Researcher: The starting design is a nanobody against a phage tail assembly chaperone from Kaistia. How does it sit?

Target: MATREDPDEATRFVWDAFWCLTTDRPVGFATGPIPWTAIDRFAIRHRLDDADSFERFHALIRAMDSTYLDHLEREREKARKDQPHNGNA

Starting design: QVQLQESGGGLVQPGGSLRLSCAASGDIDSILGLGWYRQSPGKQRELVATILSGGTTFHVYSVKGRFTISRENAKNAWYLQMNSLKPEDTGVYYCHAFFFDGRESWGQGTQVTVSS

Predicted structure:
Amino acid sequence: MATREDPDEATRFVWDAFWCLTTDRPVGFATGPIPWTAIDRFAIRHRLDDADSFERFHALIRAMDSTYLDHLEREREKARKDQPHNGNA
Amino acid sequence: QVQLQESGGGLVQPGGSLRLSCAASGDIDSILGLGWYRQSPGKQRELVATILSGGTTFHVYSVKGRFTISRENAKNAWYLQMNSLKPEDTGVYYCHAFFFDGRESWGQGTQVTVSS
């Protein structure tokens, strides 16, 4: 039995979950998003298994993941634009 | 490294408003998200609201519609606007930053007391 208030009430938990889940990203030419199946499995292990709890957790992880991936892409773009081929010192 | 400094706490009557501020200095671009937490006497610290660097916000259900987290980019400042305050909102409010490299930083806290 879980004491239900609000699954996103413990953002510390969600931040810790985000970094635990980063090991499941697809590896390749670019960094990929955390898979839905990894998010689902993590949520089940931590008793976020009703539909409302999972949806909230999943939305938070996805938002963090999108923000993280956008940050990586912007850093890659900055590095590329600062190279000589683009005329910028 | 990022240093966080909260301000704006105080004593307010039920139904009143306060605006908390969190000023950040240092490597601001390293912040993935910033949140406000509160700790009531005898309880664990709990999330109130968070805002990601991309602009997405989350508020816990107990404050939704009453509290609003926001960011002012020009001042490297984050705010928590607290309206329709209730005695159960009483506690120490902490600013918390989470970074793209997995590190985090906490402010010192500011006291909010809602009492008639």

Modeller: It lies against a largely helical surface. Numbered sequentially, the binder's Leu32, Leu52 and Phe98 gather around target Trp15, while its Phe58 and Phe100 meet the helix carrying target Leu60 to His71. Every structure and outcome here is computed, with no experimental measurement behind it.

Researcher: The first step is L32Y and G33R in CDR1, with F98V in CDR3. Leu32 touches target Trp15, Thr67 and Tyr68, Gly33 grazes Trp15, and Phe98 meets Trp15 and Trp19.

Modeller: It ranks far lower, with no reliable pose. Larger CDR1 side chains may crowd Trp15, though no edit is isolated.

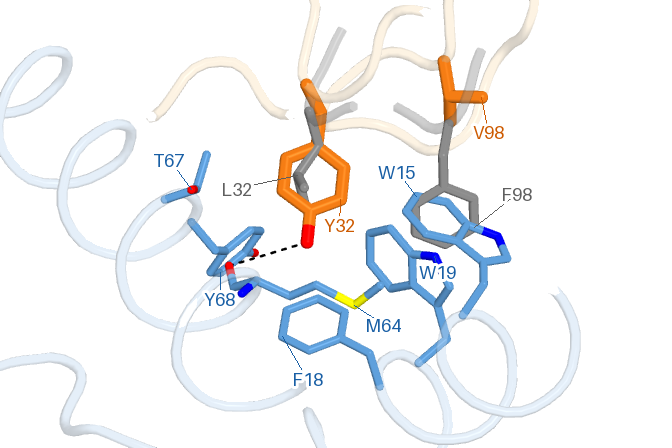
L32Y and F98V near target Trp15, Trp19 and Tyr68, with old side chains gray, new ones orange and target residues blue. Here and below, any dashes link polar atoms that lie close in one sampled model; the description keeps to bonds found in a majority of the models.

Researcher: What about L32I and F98W at those same contacts, plus G54N in CDR2, where glycine brushes target Thr67?

Modeller: These are predicted to diminish binding. The placement is uncertain, so contacts cannot explain why.

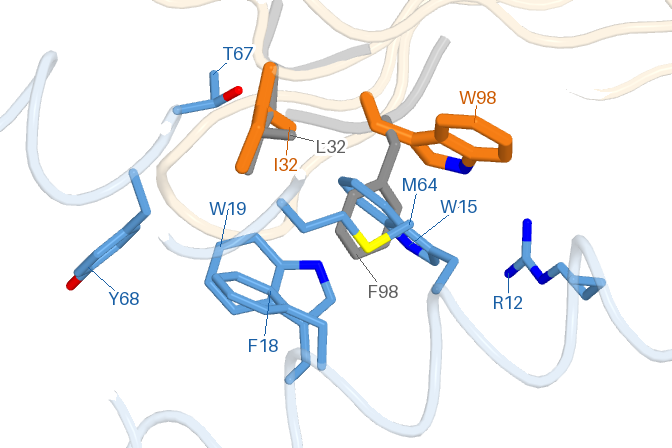
L32I and F98W near target Trp15, Trp19 and Tyr68.

Researcher: D101E and G102P change CDR3 residues that only skim target Trp19.

Modeller: That ranks higher and becomes the running best. Pro102 rests on Trp19, while Glu101 stays peripheral. Binder Phe98 gains target Met64, although Leu32 loses target Trp15, Tyr61 loses target Asp6, and Glu104 loses its salt bridge to target Arg12. Proline may help by stiffening the loop.

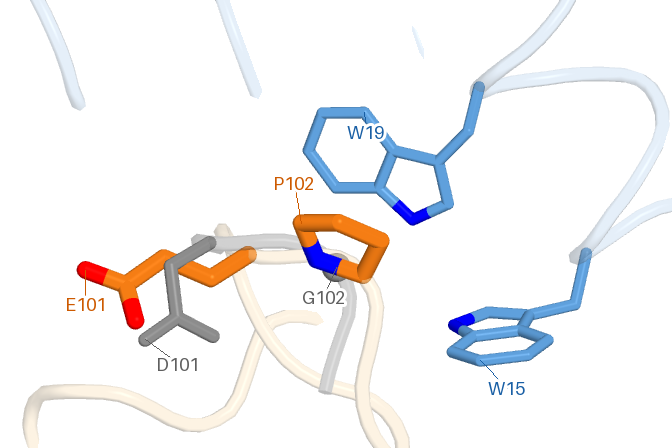
G102P and D101E beside target Trp15 and Trp19.

Researcher: And F98L with F100W? In CDR3, Phe98 now touches target Trp15 and Met64, and Phe100 touches target Thr67, Tyr68 and His71.

Modeller: Predicted binding diminishes sharply, and no pose is dependable. Tryptophan may be too bulky there, but both edits are suspects.

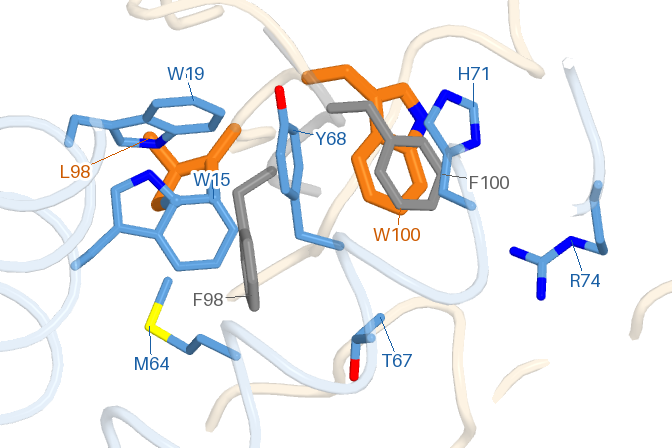
F100W and F98L near target Trp15, Met64, Tyr68 and His71.

Researcher: Take L52F and P102A. CDR2's Leu52 lies against target Ala63 and Met64, and Pro102 against target Trp19.

Modeller: The pair ranks much lower, without a convincing placement. Phenylalanine might not fit where leucine nestles against the helix.

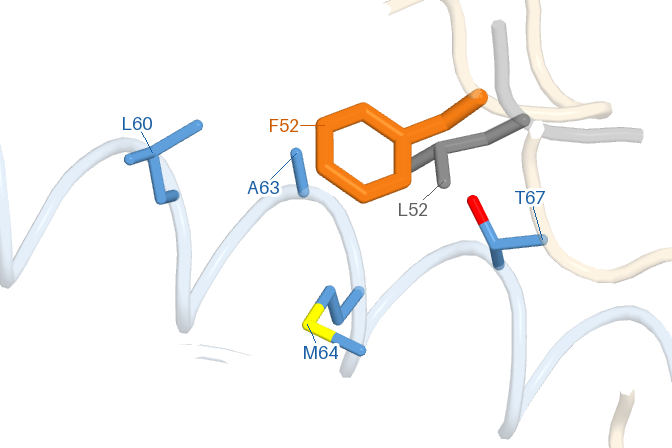
L52F beside target Ala63 and Met64.

Researcher: How about F98I and P102Y, replacing the contacts with target Trp15 and Met64, and with Trp19, respectively?

Modeller: They rank lower. Tyr102 reaches Trp15 and Trp19 and hydrogen-bonds to target Asp16, while Ile98 keeps Trp15 but loses Met64. The added contacts evidently do not ensure a better fit.

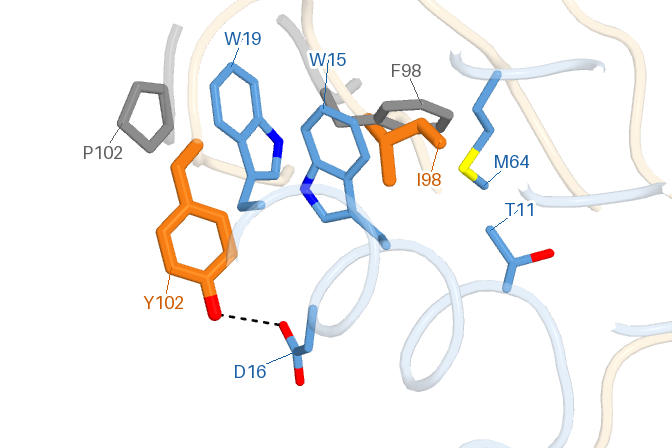
F98I and P102Y near target Trp15, Asp16, Trp19 and Met64.

Researcher: Now F98S and P102G at those positions, with H96Y, where CDR3's histidine has no consistent contact.

Modeller: This step is predicted to boost binding, and the running best takes all three, returning position 102 to glycine. Tyr96 and Ser98 touch target Trp15, and Ser98 hydrogen-bonds to target Trp19, which Gly102 only grazes. Binder Leu32 gains Trp15, Trp19 and target Phe18. Removing the ring at 98 may let this aromatic patch settle closer, though the credit is shared.

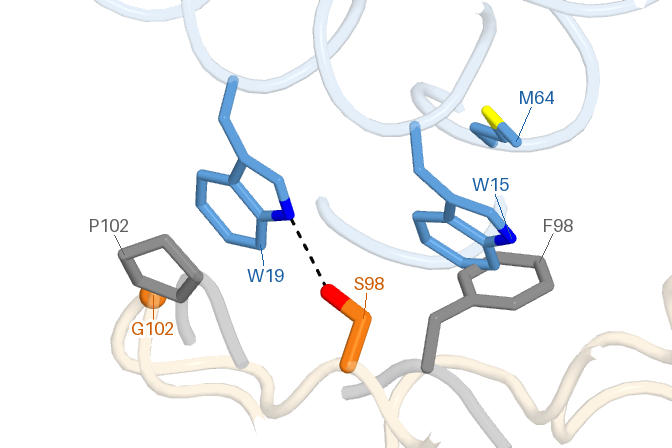
F98S and P102G near target Trp15, Trp19 and Met64.

Researcher: What of F58Q and Y96I? CDR2's Phe58 covers target Thr11, Leu60 and Met64, and Tyr96 meets target Trp15.

Modeller: The design ranks far lower and has no trustworthy pose. Losing both rings plausibly leaves hydrophobic surface poorly covered.

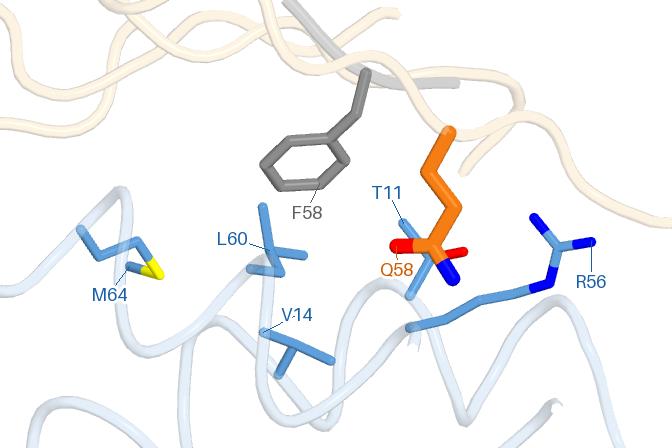
F58Q near target Thr11, Leu60 and Met64.

Researcher: Suppose that Phe58 changes through F58M, alongside F100N, where the ring meets target Thr67, Tyr68 and His71.

Modeller: A large predicted loss of binding follows, with the placement unresolved. Flexible methionine and small, polar asparagine may be poor substitutes for flat rings.

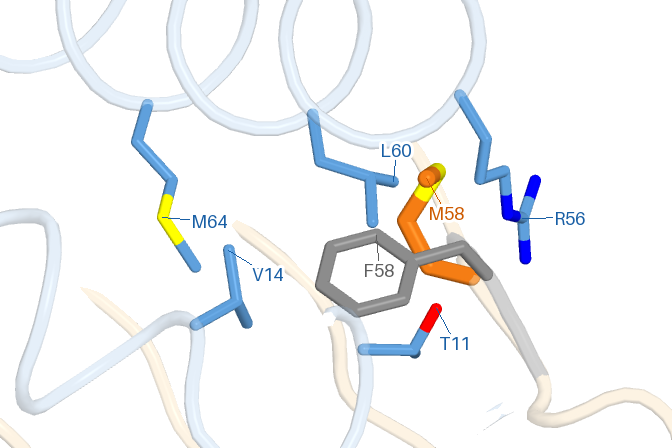
F58M, laid onto the earlier design's pose, near target Thr11, Leu60 and Met64.

Researcher: Consider S53A, Y96H and F100Y. CDR2's Ser53 brushes target Thr67, Tyr96 touches target Trp15, and Phe100 sits as before.

Modeller: The ranking is about unchanged, so nothing carries forward. Ala53 stays marginal, His96 touches Trp15, and Tyr100 keeps target Tyr68 and His71 but drops Thr67. Retaining rings at 96 and 100 may preserve the fit.

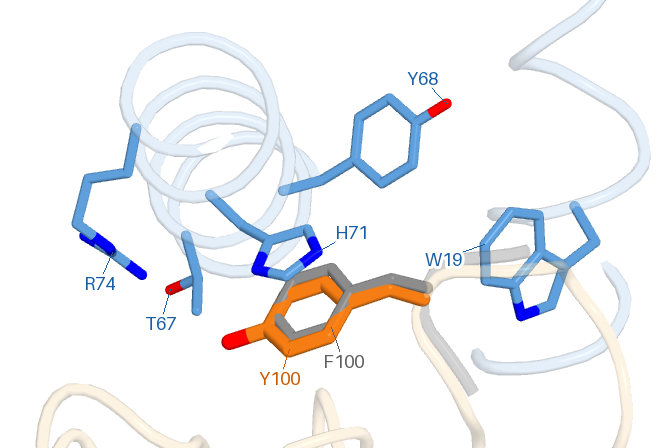
F100Y beside target Thr67, Tyr68 and His71.

Researcher: And G33K with T50Y? Gly33 skims target Trp15, while CDR2's Thr50 lies against it and hydrogen-bonds to it.

Modeller: They are predicted to diminish binding greatly, leaving no credible pose. Both add bulk beside Trp15, where space is probably limited.

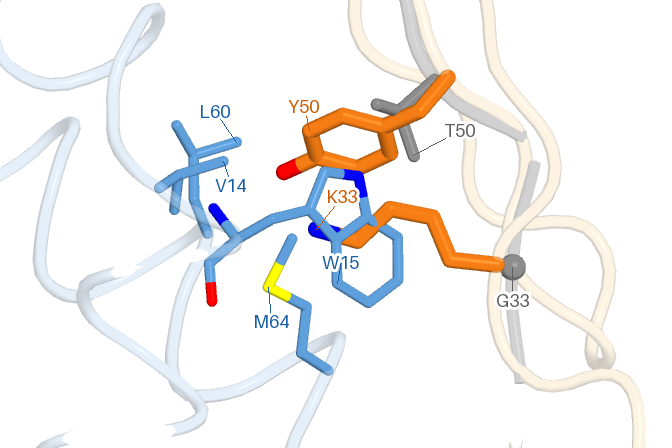
T50Y and G33K, laid onto the earlier design's pose, near target Val14 and Trp15.

Researcher: Next come L52I, Y96T and F99L. Leu52 touches target Trp15, Ala63, Met64 and Thr67, Tyr96 touches Trp15, and CDR3's Phe99 grazes target Trp19.

Modeller: This ranks much lower. Ile52 keeps the same partners and Leu99 stays peripheral, but Thr96 loses Trp15. Binder Thr56 gains Ala63, and Tyr61 loses target Pro7. The missing ring at 96 is a plausible cause.

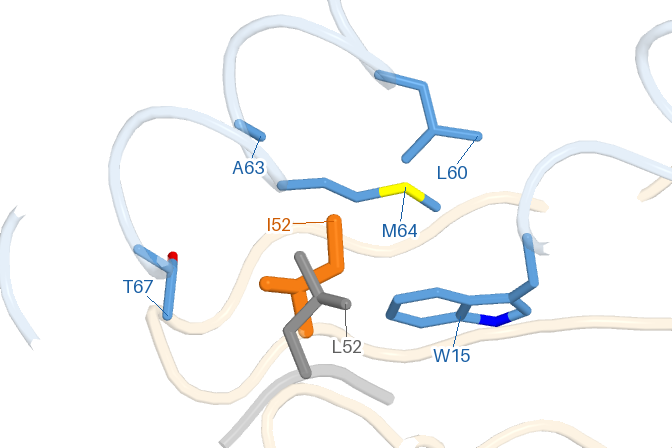
L52I near target Trp15, Ala63, Met64 and Thr67.

Researcher: What about G54S and F100Y? Gly54 brushes target Thr67, and Phe100 meets Thr67, Tyr68 and His71 on that helix.

Modeller: Together they rank higher and join the running best. Ser54 touches and hydrogen-bonds to Thr67, while Tyr100 holds Tyr68 and His71. The new hydroxyl pairing may explain the gain, since F100Y earlier appeared in a neutral step, though with different companions.

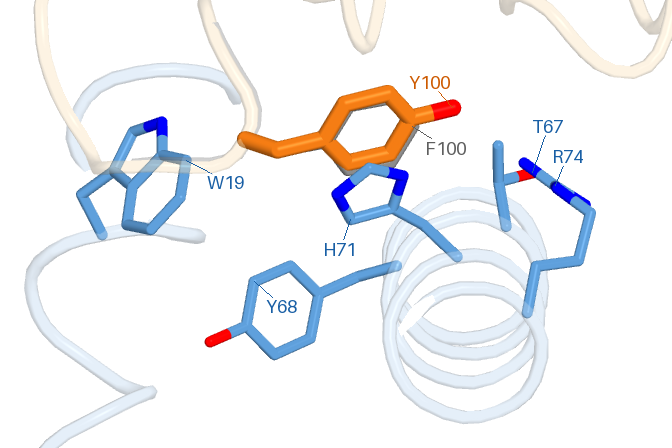
F100Y near target Thr67, Tyr68 and His71.

Researcher: Then S98R, F99V and Y100S in CDR3? Ser98 touches target Trp15 and bonds to target Trp19, Phe99 skims Trp19, and Tyr100 meets target Tyr68 and His71.

Modeller: Predicted binding diminishes steeply, and no placement is reliable. Arginine may crowd the tryptophans, while serine at 100 offers little surface for packing.

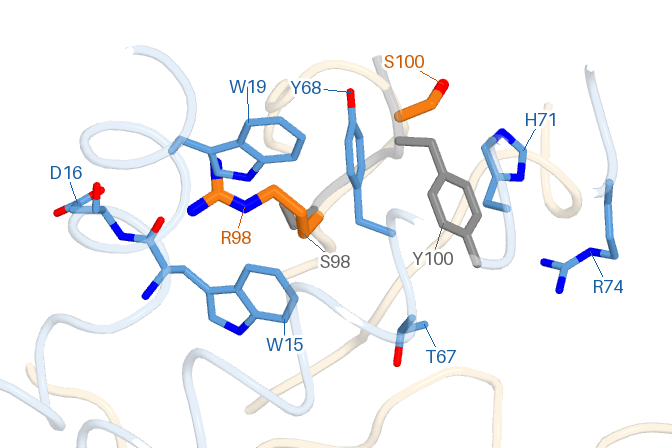
Y100S and S98R, laid onto the earlier design's pose, near target Trp15, Trp19, Tyr68 and His71.

Researcher: Take L34I, S53A and S98G. CDR1's Leu34 grazes target Trp15, Ser53 grazes target Thr67, and Ser98 has its contacts with both tryptophans.

Modeller: It ranks roughly level, and the running best stands. Ile34, Ala53 and Gly98 make only glancing contact. Binder Leu47 and Thr50 gain packing on Trp15, and Leu47 trades its backbone bond to target Arg12 for contact with target Thr11. Binder Phe58 loses Thr11 and target Arg56. Smallness at 98 may matter more than the hydrogen bond.

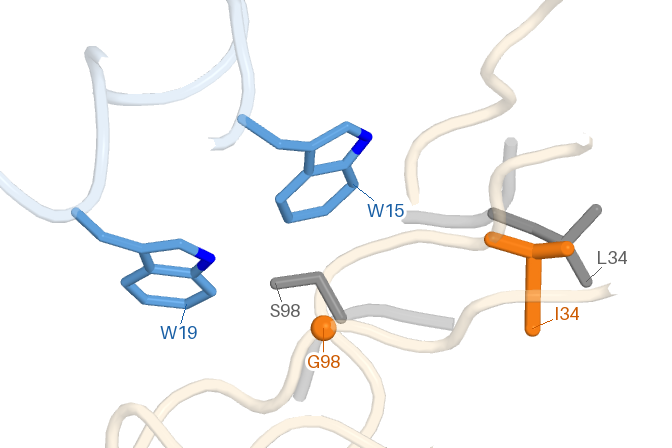
S98G and L34I beside target Trp15 and Trp19.

Researcher: And F58Y with G102L? Phe58 touches target Thr11, Arg56 and Leu60, and Gly102 skims target Trp19.

Modeller: The result ranks far lower. Tyr58 hydrogen-bonds to Thr11 and Arg56 and keeps Leu60, while Leu102 meets Trp19 and target Thr22. These contacts do not explain the drop.

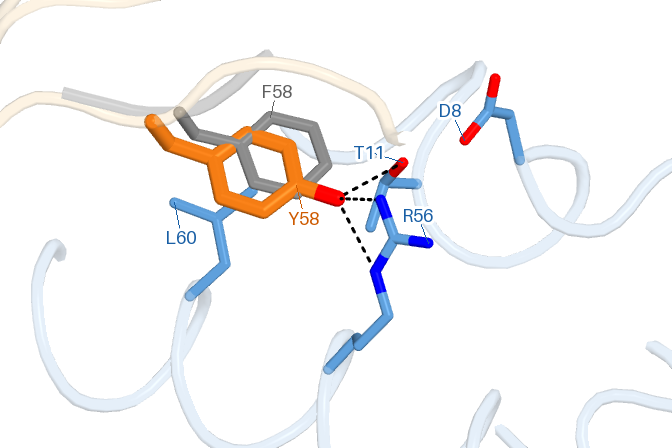
F58Y near target Thr11, Arg56 and Leu60.

Researcher: Which design leads overall?

Modeller: The one carrying G54S, H96Y, F98S, F100Y and D101E. It ranks far higher than the start, with a confidently predicted interface.

Final design: QVQLQESGGGLVQPGGSLRLSCAASGDIDSILGLGWYRQSPGKQRELVATILSSGTTFHVYSVKGRFTISRENAKNAWYLQMNSLKPEDTGVYYCYASFYEGRESWGQGTQVTVSS

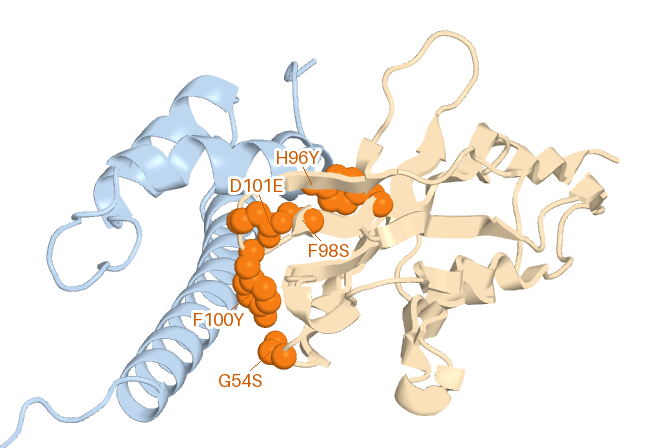
The whole final complex, with the target pale blue, the binder pale orange and side chains that differ from the start as orange spheres.

Researcher: What does this target want from a binder?

Modeller: The predictions favor surrounding target Trp15 with binder Leu32, Thr50, Leu52, a ring at 96 and a small residue at 98. They favor phenylalanine at 58 against target Leu60, serine at 54 bonding to target Thr67, and tyrosine or phenylalanine at 100 against target Tyr68 and His71. The framework contributes too: binder Glu46 and Leu47 engage target Arg12, and Tyr61 meets the target loop at Pro7 and Asp8.

They disfavor long, charged residues at binder positions 33 and 98, large rings at 50 and 52, bulk at 102, and losing the rings at 58, 96 or 100. Because the edits come in groups, each of these preferences remains an inference.